The target was a TfoX/Sxy family protein from an Actinomycetes bacterium, possibly a single domain of it. Its binding site lay mainly on strands and loops, and combined exposed methionines and aromatic residues with several arginines and lysines.

Target sequence: MTDEPEAYRRLVEALLASDPAVSEAQMMGMPSLKLGSKMFGGLTGGHLVLRIGRGRAGELIESGRAKPFDPSGRDRPMKDWAMFPEPDDDWLALAEEAKGQTL

Starting binder, a nanobody (VHH): QVQLVESGGGLVQPGGRLRLSCAASGFTGEILLVQWYRQSPGTERELVAAINLEDGDTDYGDSVKGRFTISRDNAKTTVYLEMNSLKPEDTATYYCSAYFMLPWYWGRGTQVTVSS

Predicted starting complex, target first:
């Protein structure tokens, strides 16, 4: 069973085509994106999550463009990550931004 | 395949100490979060401690605050639970769980028994 949005697939294909250091991993049905060995994004429950840096994540969350990413469910969000629950035209641009901040 | 192996459990007297280890292997990504849970027979699983491996932020269940410490080795492949001032109510099977940007993975557990 898959609930992968088409916007995510288009994003992944664009990244893979433009940057040979980008790879996609899928473990237990959850896709993720890596630059070398470092994860910078993925899909959880149909929502895009991006490691975009705590300053930028905070801006996106404050403006309502993103939600906090809290995989623990205990109101302890991962500060460098942001979650994007709805497919959006700017997902690719946001993913490129997250990739650019990855060490 | 991802494997989580707990070790360090055993029998200890009240007031004693134990150090549990959770070793992760078989993965190709970063471990982002690690949690320790425990469960006694007939009870629900409860959170003991958690660590965010990106920034070192820690969290503890109310019943263990001040007695237990979660930490990680420099290589970030093993997470520890230092348990001090152990009480009979700490008797449980202790499990580690890890998040790799995928569903959580769980170990098989290690038994801790605190009795006279």
């Amino acid at each position: 069973m898959t609930d992968e949005p088409e916007a995510y697939r288009r994003l992944v294909e664009a990244l893979l085509a433009s940057d040979p250091a980008v790879s996609e991993a899928q473990m237990m049905g959850m896709p993720s994106l890596k630059l070398g060995s470092k994860m910078f994004g993925g899909l959880t429950g149909g929502h895009l999550v991006l490691r975009i840096g705590r300053g930028r994540a905070g801006e996106l969350i404050e403006s309502g463009r993103a939600k906090p990413f809290d995989p623990s469910g205990r109101d302890r969000p991962m500060k460098d990550w942001a979650m994007f629950p709805e497919p959006d035209d700017d997902w690719l641009a946001l993913a490129e931004e997250a990739k650019g901040q990855t060490l | 395949q991802v494997q989580l192996v707990e070790s360090g459990g055993g029998l200890v007297q009240p007031g004693g100490r134990l150090r549990l280890s959770c070793a992760a292997s078989g993965f190709t990504g970063e471990i982002l979060l690690v949690q320790w849970y425990r469960q006694s027979p007939g009870t629900e699983r409860e959170l003991v401690a958690a660590i965010n491996l990106e920034d070192g932020d820690t969290d503890y269940g109310d019943s263990v605050k001040g007695r237990f410490t979660i930490s990680r080795d420099n290589a970030k492949t093993t997470v520890y639970l230092e348990m001090n001032s152990l009480k009979p109510e700490d008797t449980a099977t202790y499990y580690c769980s890890a998040y790799f940007m995928l569903p959580w993975y769980w170990g098989r557990g290690t038994q801790v028994t605190v009795s006279s």

Residues were numbered sequentially along each chain, not by an antibody scheme. At the start, the binder's CDR1 lay by target K38, M39 and M78, CDR2 faced R51, R54, R74 and R76, and CDR3 covered a surface including M27, M28, M30, F69 and P71. Each trial mutated the best design so far, called the template. Binding was never measured; all structures and outcomes were computed predictions.

## Trial 1: T58I/D59E

T58I/D59E, in CDR2, was predicted to stabilize binding and became the template. Residue 58 still only grazed target R76, while the longer glutamate at 59 kept the salt bridges to target R74 and R76. Binder Q35 and Y37 gained hydrogen bonds to R74, and binder D55 switched its salt bridge from target R54 to K79. Fuller engagement of R74 may have helped, though neither mutation was tested alone.

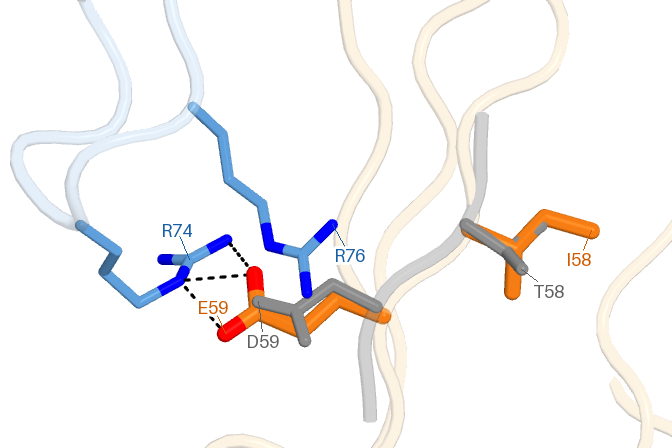
T58I/D59E beside target R74 and R76, with old side chains in gray, new ones in orange and target residues in blue. The close-ups each come from a single predicted structure, whose polar contacts are dashed; only those that persist from model to model count as bonds in the text.

## Trial 2: D55Y/E59I

Once D55Y/E59I was made, the modelled interaction was severely undermined. These CDR2 acids had formed salt bridges, D55 with target K79 and E59 with target R74 and R76. The mutant could not be placed reliably on the target, plausibly because neither tyrosine nor isoleucine can balance those positive charges.

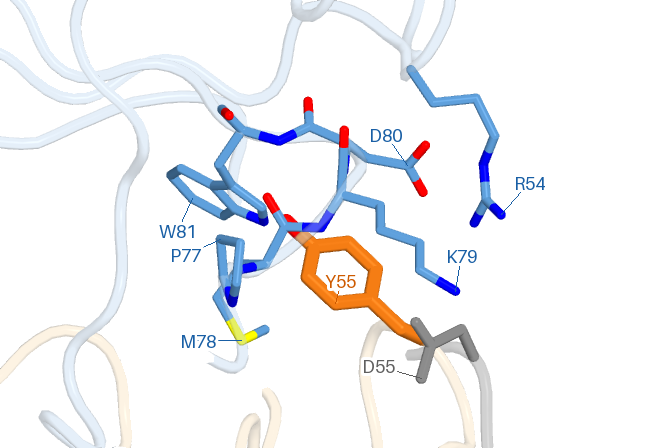
D55Y overlaid on the template's pose, near target R54, K79 and D80.

## Trial 3: E59D/Y99F

If E59D/Y99F were made, binding would be compromised, according to the prediction. Aspartate at 59 still paired with target R74 and R76 but no longer lay against R74. The hydrogen bonds from binder Q35 and Y37 disappeared, as did the bridge from binder D55 to target K79. In CDR3, phenylalanine at 99 met target F69 and P71 as tyrosine had. The cost could have come from the lost polar contacts, the missing hydroxyl or both.

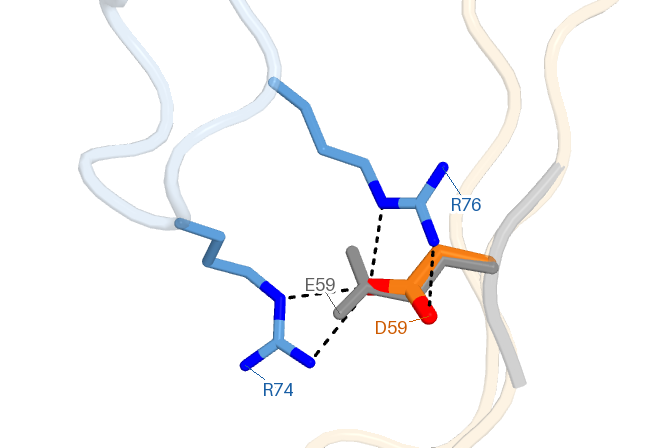
E59D beside target R74 and R76.

## Trial 4: D57N/Y99L

The D57N/Y99L mutant was expected to bind far less avidly than the template. Asparagine removed the charge that had paired binder D57 with target R76, and leucine removed the ring that had rested on target F69 and P71. Either loss could have mattered, but no dependable binding geometry emerged to distinguish them.

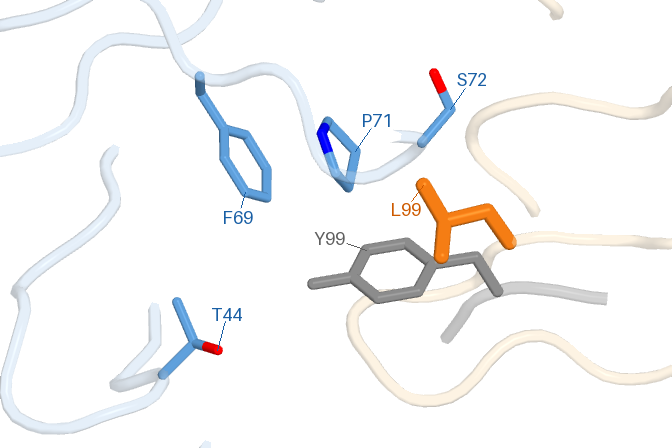
Y99L near target T44, F69, P71 and S72.

## Trial 5: D55S/E59V

D55S/E59V was computed to be strongly destabilizing for binding, and left the binder's position uncertain. Serine and valine could not reproduce the salt bridges to target K79, R74 and R76. These smaller replacements fared like those of trial 2, suggesting that lost charge mattered more than added bulk.

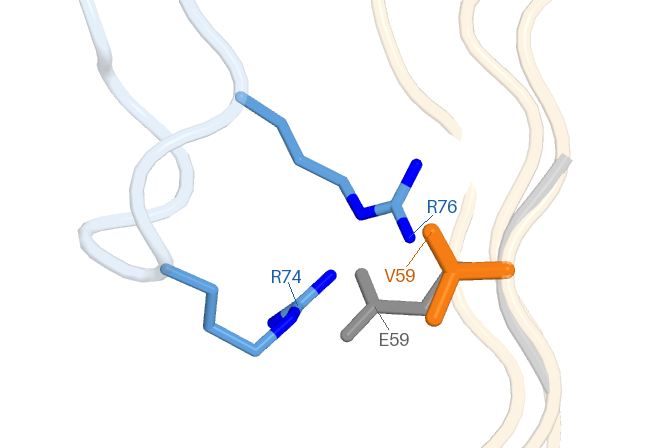
E59V superimposed on the template's pose, beside target R74 and R76.

## Trial 6: N52F/Y99D

With N52F/Y99D in place, the predicted interaction was greatly weakened. In the template, CDR2 residue N52 had touched target M78, and binder Y99 had covered target F69 and P71. The mutant had no trustworthy pose. A carboxylate probably suited that nonpolar patch poorly, although the larger residue at 52 may also have contributed.

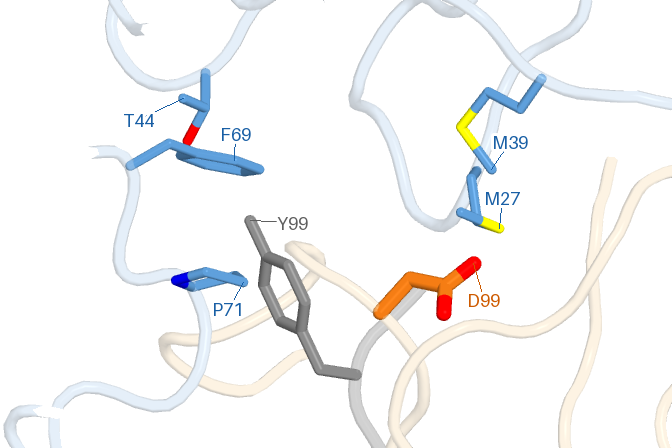
Y99D with target T44, F69 and P71 nearby.

## Trial 7: T28I/L32S

Were T28I/L32S introduced into CDR1, binding would be expected to suffer badly. Binder T28 had only brushed target K34, whereas L32 had nestled against target M39 and W81. Exchanging that leucine for a small polar side chain seemed the likelier cause, but the mutant complex was too uncertain to confirm it.

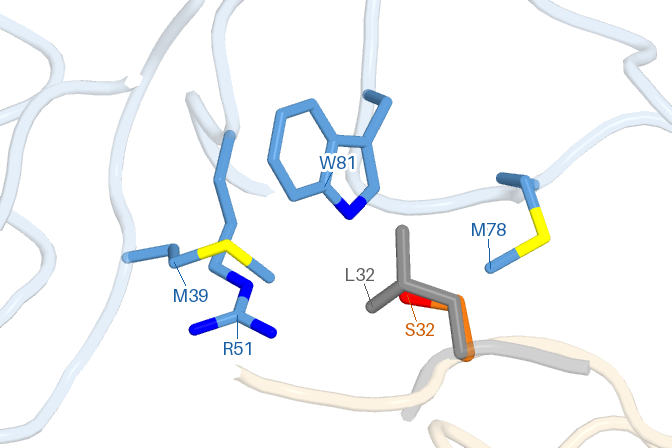
L32S laid onto the template's pose, near target M39, M78 and W81.

## Trial 8: E59D/M101L/P103V

The E59D/M101L/P103V mutant was predicted to bind far more avidly than the template, and all three mutations were carried forward. In CDR3, M101 had reached target M39, V49 and W81, whereas L101 lay against M27. The unchanged binder L102 gained contacts with target M39 and G42, in a position that also adjoined L43 and V49. Valine at 103 extended proline's contact with target M28 to M27 and M30. In CDR2, the restored D59 kept its bridges to target R74 and R76.

CDR1 gave up some contacts: E30 lost its hydrogen bond to the target M39 backbone, L32 left target M39, and L33 left target P71. Better hydrophobic packing of CDR3, perhaps permitted by removing the rigid proline, appeared to outweigh these losses. No single mutation could be credited.

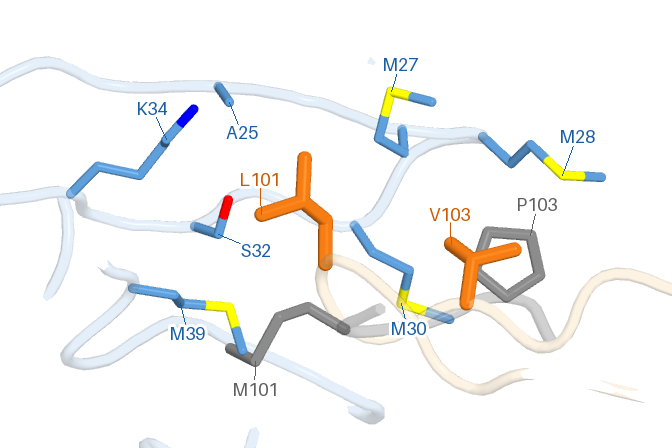
M101L/P103V near target M27, M28, M30 and M39, with the old binder laid onto the new pose.

## Trial 9: L32I/L102K

For L32I/L102K, the computed verdict was a large destabilization of binding, with no reliable placement of the binder. Binder L32 had contacted target M78 and W81, and L102 had sat among target M39, G42, L43 and V49. Burying a lysine charge there would probably be costly, and isoleucine's different branching may also have disturbed the fit at 32.

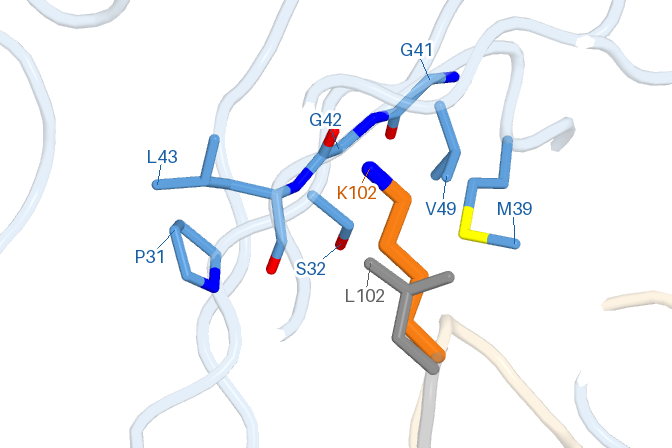
L102K overlaid on the template's pose, among target M39, G42, L43 and V49.

## Trial 10: D59G/L101N

Once D59G/L101N was made, the modelled interaction was sharply undermined. Glycine gave up the salt bridges to target R74 and R76, and binder Q35 lost its hydrogen bond to R74. Asparagine at 101 merely skimmed target M27 and its surroundings, where leucine had made close contact. Both charge pairing and hydrophobic packing thus appeared to suffer.

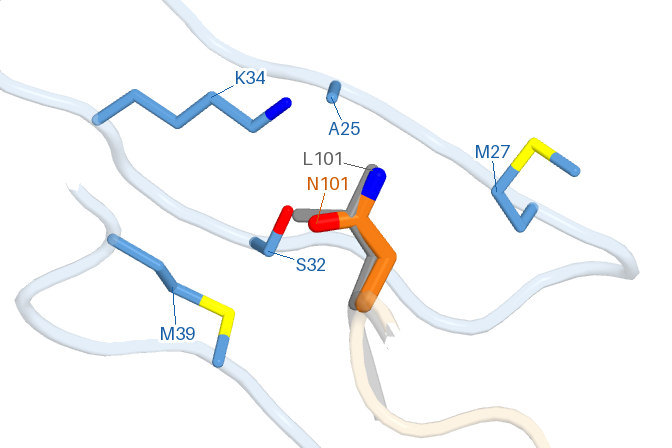
L101N near target A25, M27, S32 and M39.

## Trial 11: G56D/Y105F

If G56D/Y105F were made, binding would be expected to improve, and this mutant became the template. Neither glycine nor aspartate at CDR2 position 56 contacted the target consistently. In CDR3, phenylalanine at 105 settled against target M27, which tyrosine had scarcely reached, and binder F100 also gained contact with it. Aromatic rings pair well with methionine, which may explain the gain, although a longer-range electrostatic contribution from D56 remained possible.

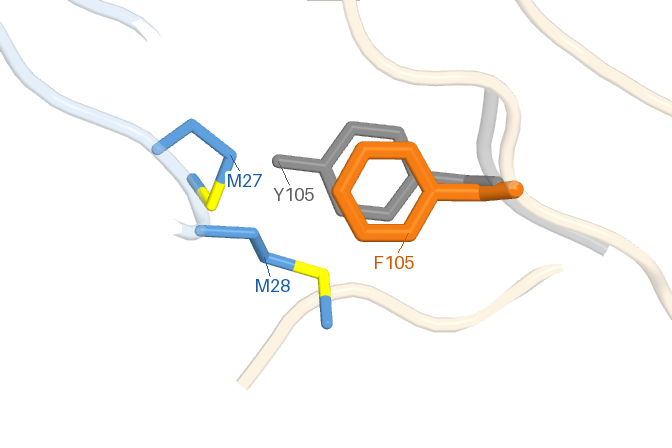
Y105F beside target M27 and M28.

## Trial 12: E54I/D57F

The E54I/D57F mutant was predicted to bind much less avidly than the template, and its orientation was unresolved. Binder E54 had formed a salt bridge with target R51 and a hydrogen bond with W81, while binder D57 had paired with target R76. Losing these CDR2 interactions apparently outweighed any relief from removing the acid close to target D80.

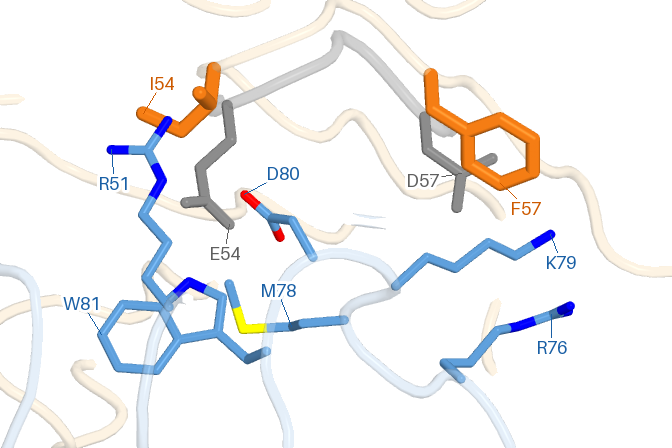
E54I/D57F near target R51, R76, D80 and W81.

## Trial 13: D55N/D57W

D55N/D57W was computed to destabilize binding. Asparagine at 55 lost the salt bridge to target R54 and found no steady partner. Tryptophan at 57 leaned on target R76 in place of a salt bridge, and the backbone of binder I58 lost its hydrogen bond to that arginine. The aromatic contact seemed insufficient to offset these polar losses.

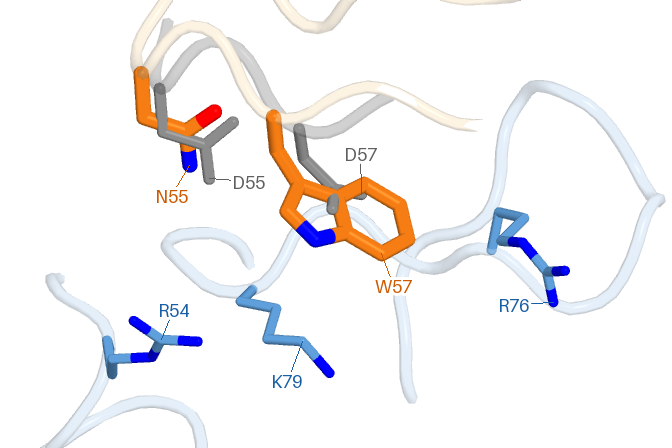
D55N/D57W beside target R54, R76 and K79.

## Trial 14: L32V/L101V

After L32V/L101V was introduced, the predicted interaction was much weaker. Valine at 32 retained target M78 but lost W81, and valine at 101 retained target M27 but lost A25. Both positions stayed hydrophobic, so leucine's reach or shape probably mattered at one or both.

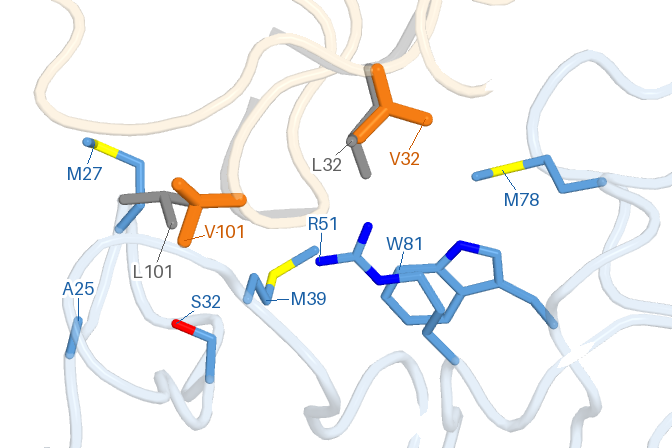
L32V/L101V near target A25, M27, M78 and W81.

## Trial 15: D59S/F100I/L102D

Were D59S/F100I/L102D made, predicted binding would be severely compromised. The mutations removed the acid at 59 that paired with target R76, the ring touching target M27, and the leucine seated against target G42, L43 and V49. No credible pose resulted. As in trial 9, a charge at 102 was a plausible cause, but it was not isolated.

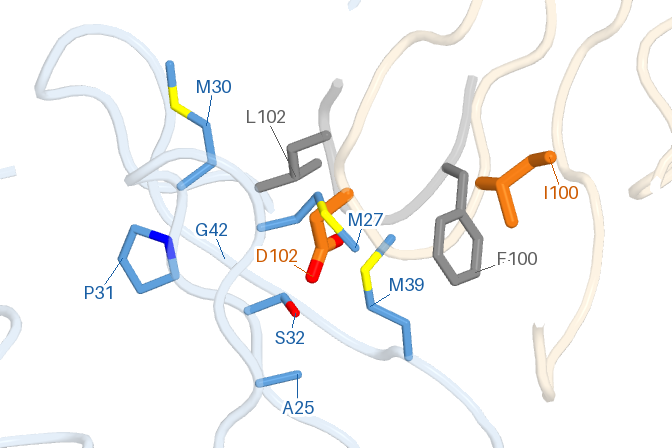
F100I/L102D superimposed on the template's pose, near target M27, M39 and G42.

## Trial 16: N52F/I58Q/L101I

The N52F/I58Q/L101I mutant was expected to bind far less avidly than the template. Phenylalanine at 52 pressed against target R76 and M78, where asparagine had only grazed M78. Glutamine at 58 kept the backbone hydrogen bond to R76, and binder D57 gained a bridge to target K79. However, isoleucine at 101 kept target M27 but lost A25. Binder L33 and F100 also parted from target M78 and M27, respectively, and binder W104 lost its hydrogen bond to the target P71 backbone. The added CDR2 contacts apparently did not repay a poorer fit in the other loops.

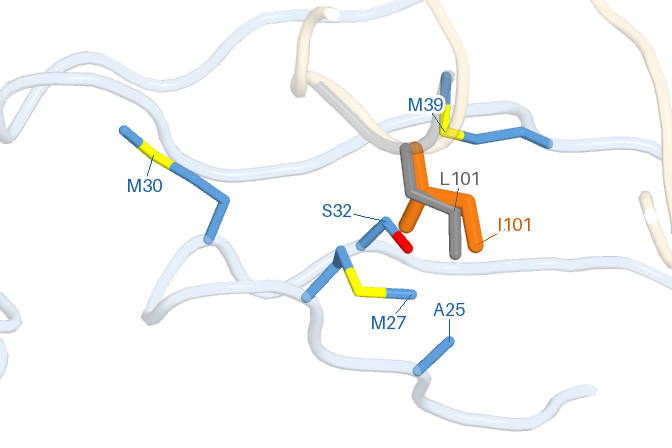
L101I near target A25, M27 and M30.

## Best design and target preferences

The best design came from trial 11 and was predicted to bind far better than the start, with a confidently modelled interface. It carried G56D/T58I/M101L/P103V/Y105F, position 59 having returned to aspartate.

Final sequence: QVQLVESGGGLVQPGGRLRLSCAASGFTGEILLVQWYRQSPGTERELVAAINLEDDDIDYGDSVKGRFTISRDNAKTTVYLEMNSLKPEDTATYYCSAYFLLVWFWGRGTQVTVSS

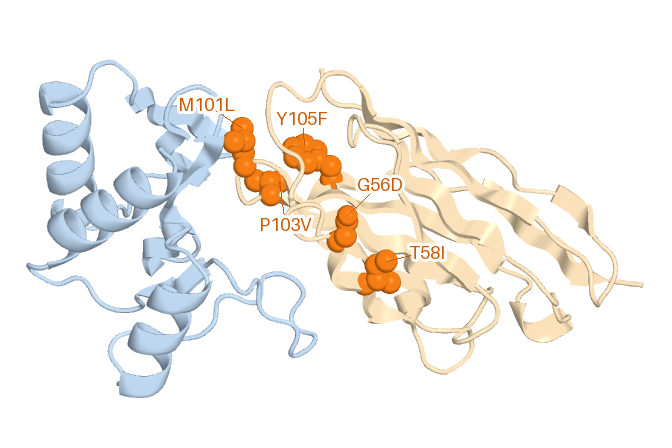
The final complex, with the target in pale blue, the binder in pale orange and the side chains of G56D/T58I/M101L/P103V/Y105F as orange spheres.

Because mutations always came in groups, preferences at single positions remained inferences. The predictions favored a hydrophobic CDR3, with F100, L101, V103 and F105 gathered around target M27, L102 against target G42, L43 and V49, and Y99 and W104 over target P71. In CDR1, they favored leucine at 32, spanning target M78 and W81.

Opposite the target's arginines, they favored CDR2 acids: E54 for R51, D55 for R54, and D57 and D59 for R76, with glutamate also accommodated at 59. Binder E30, never varied, added bridges to target K38 and R51. The predictions argued against neutralizing the CDR2 acids, placing polar or charged residues at 101 or 102, exchanging leucine at 32 or 101 for shorter or β-branched side chains, replacing Y99, or putting phenylalanine at 52.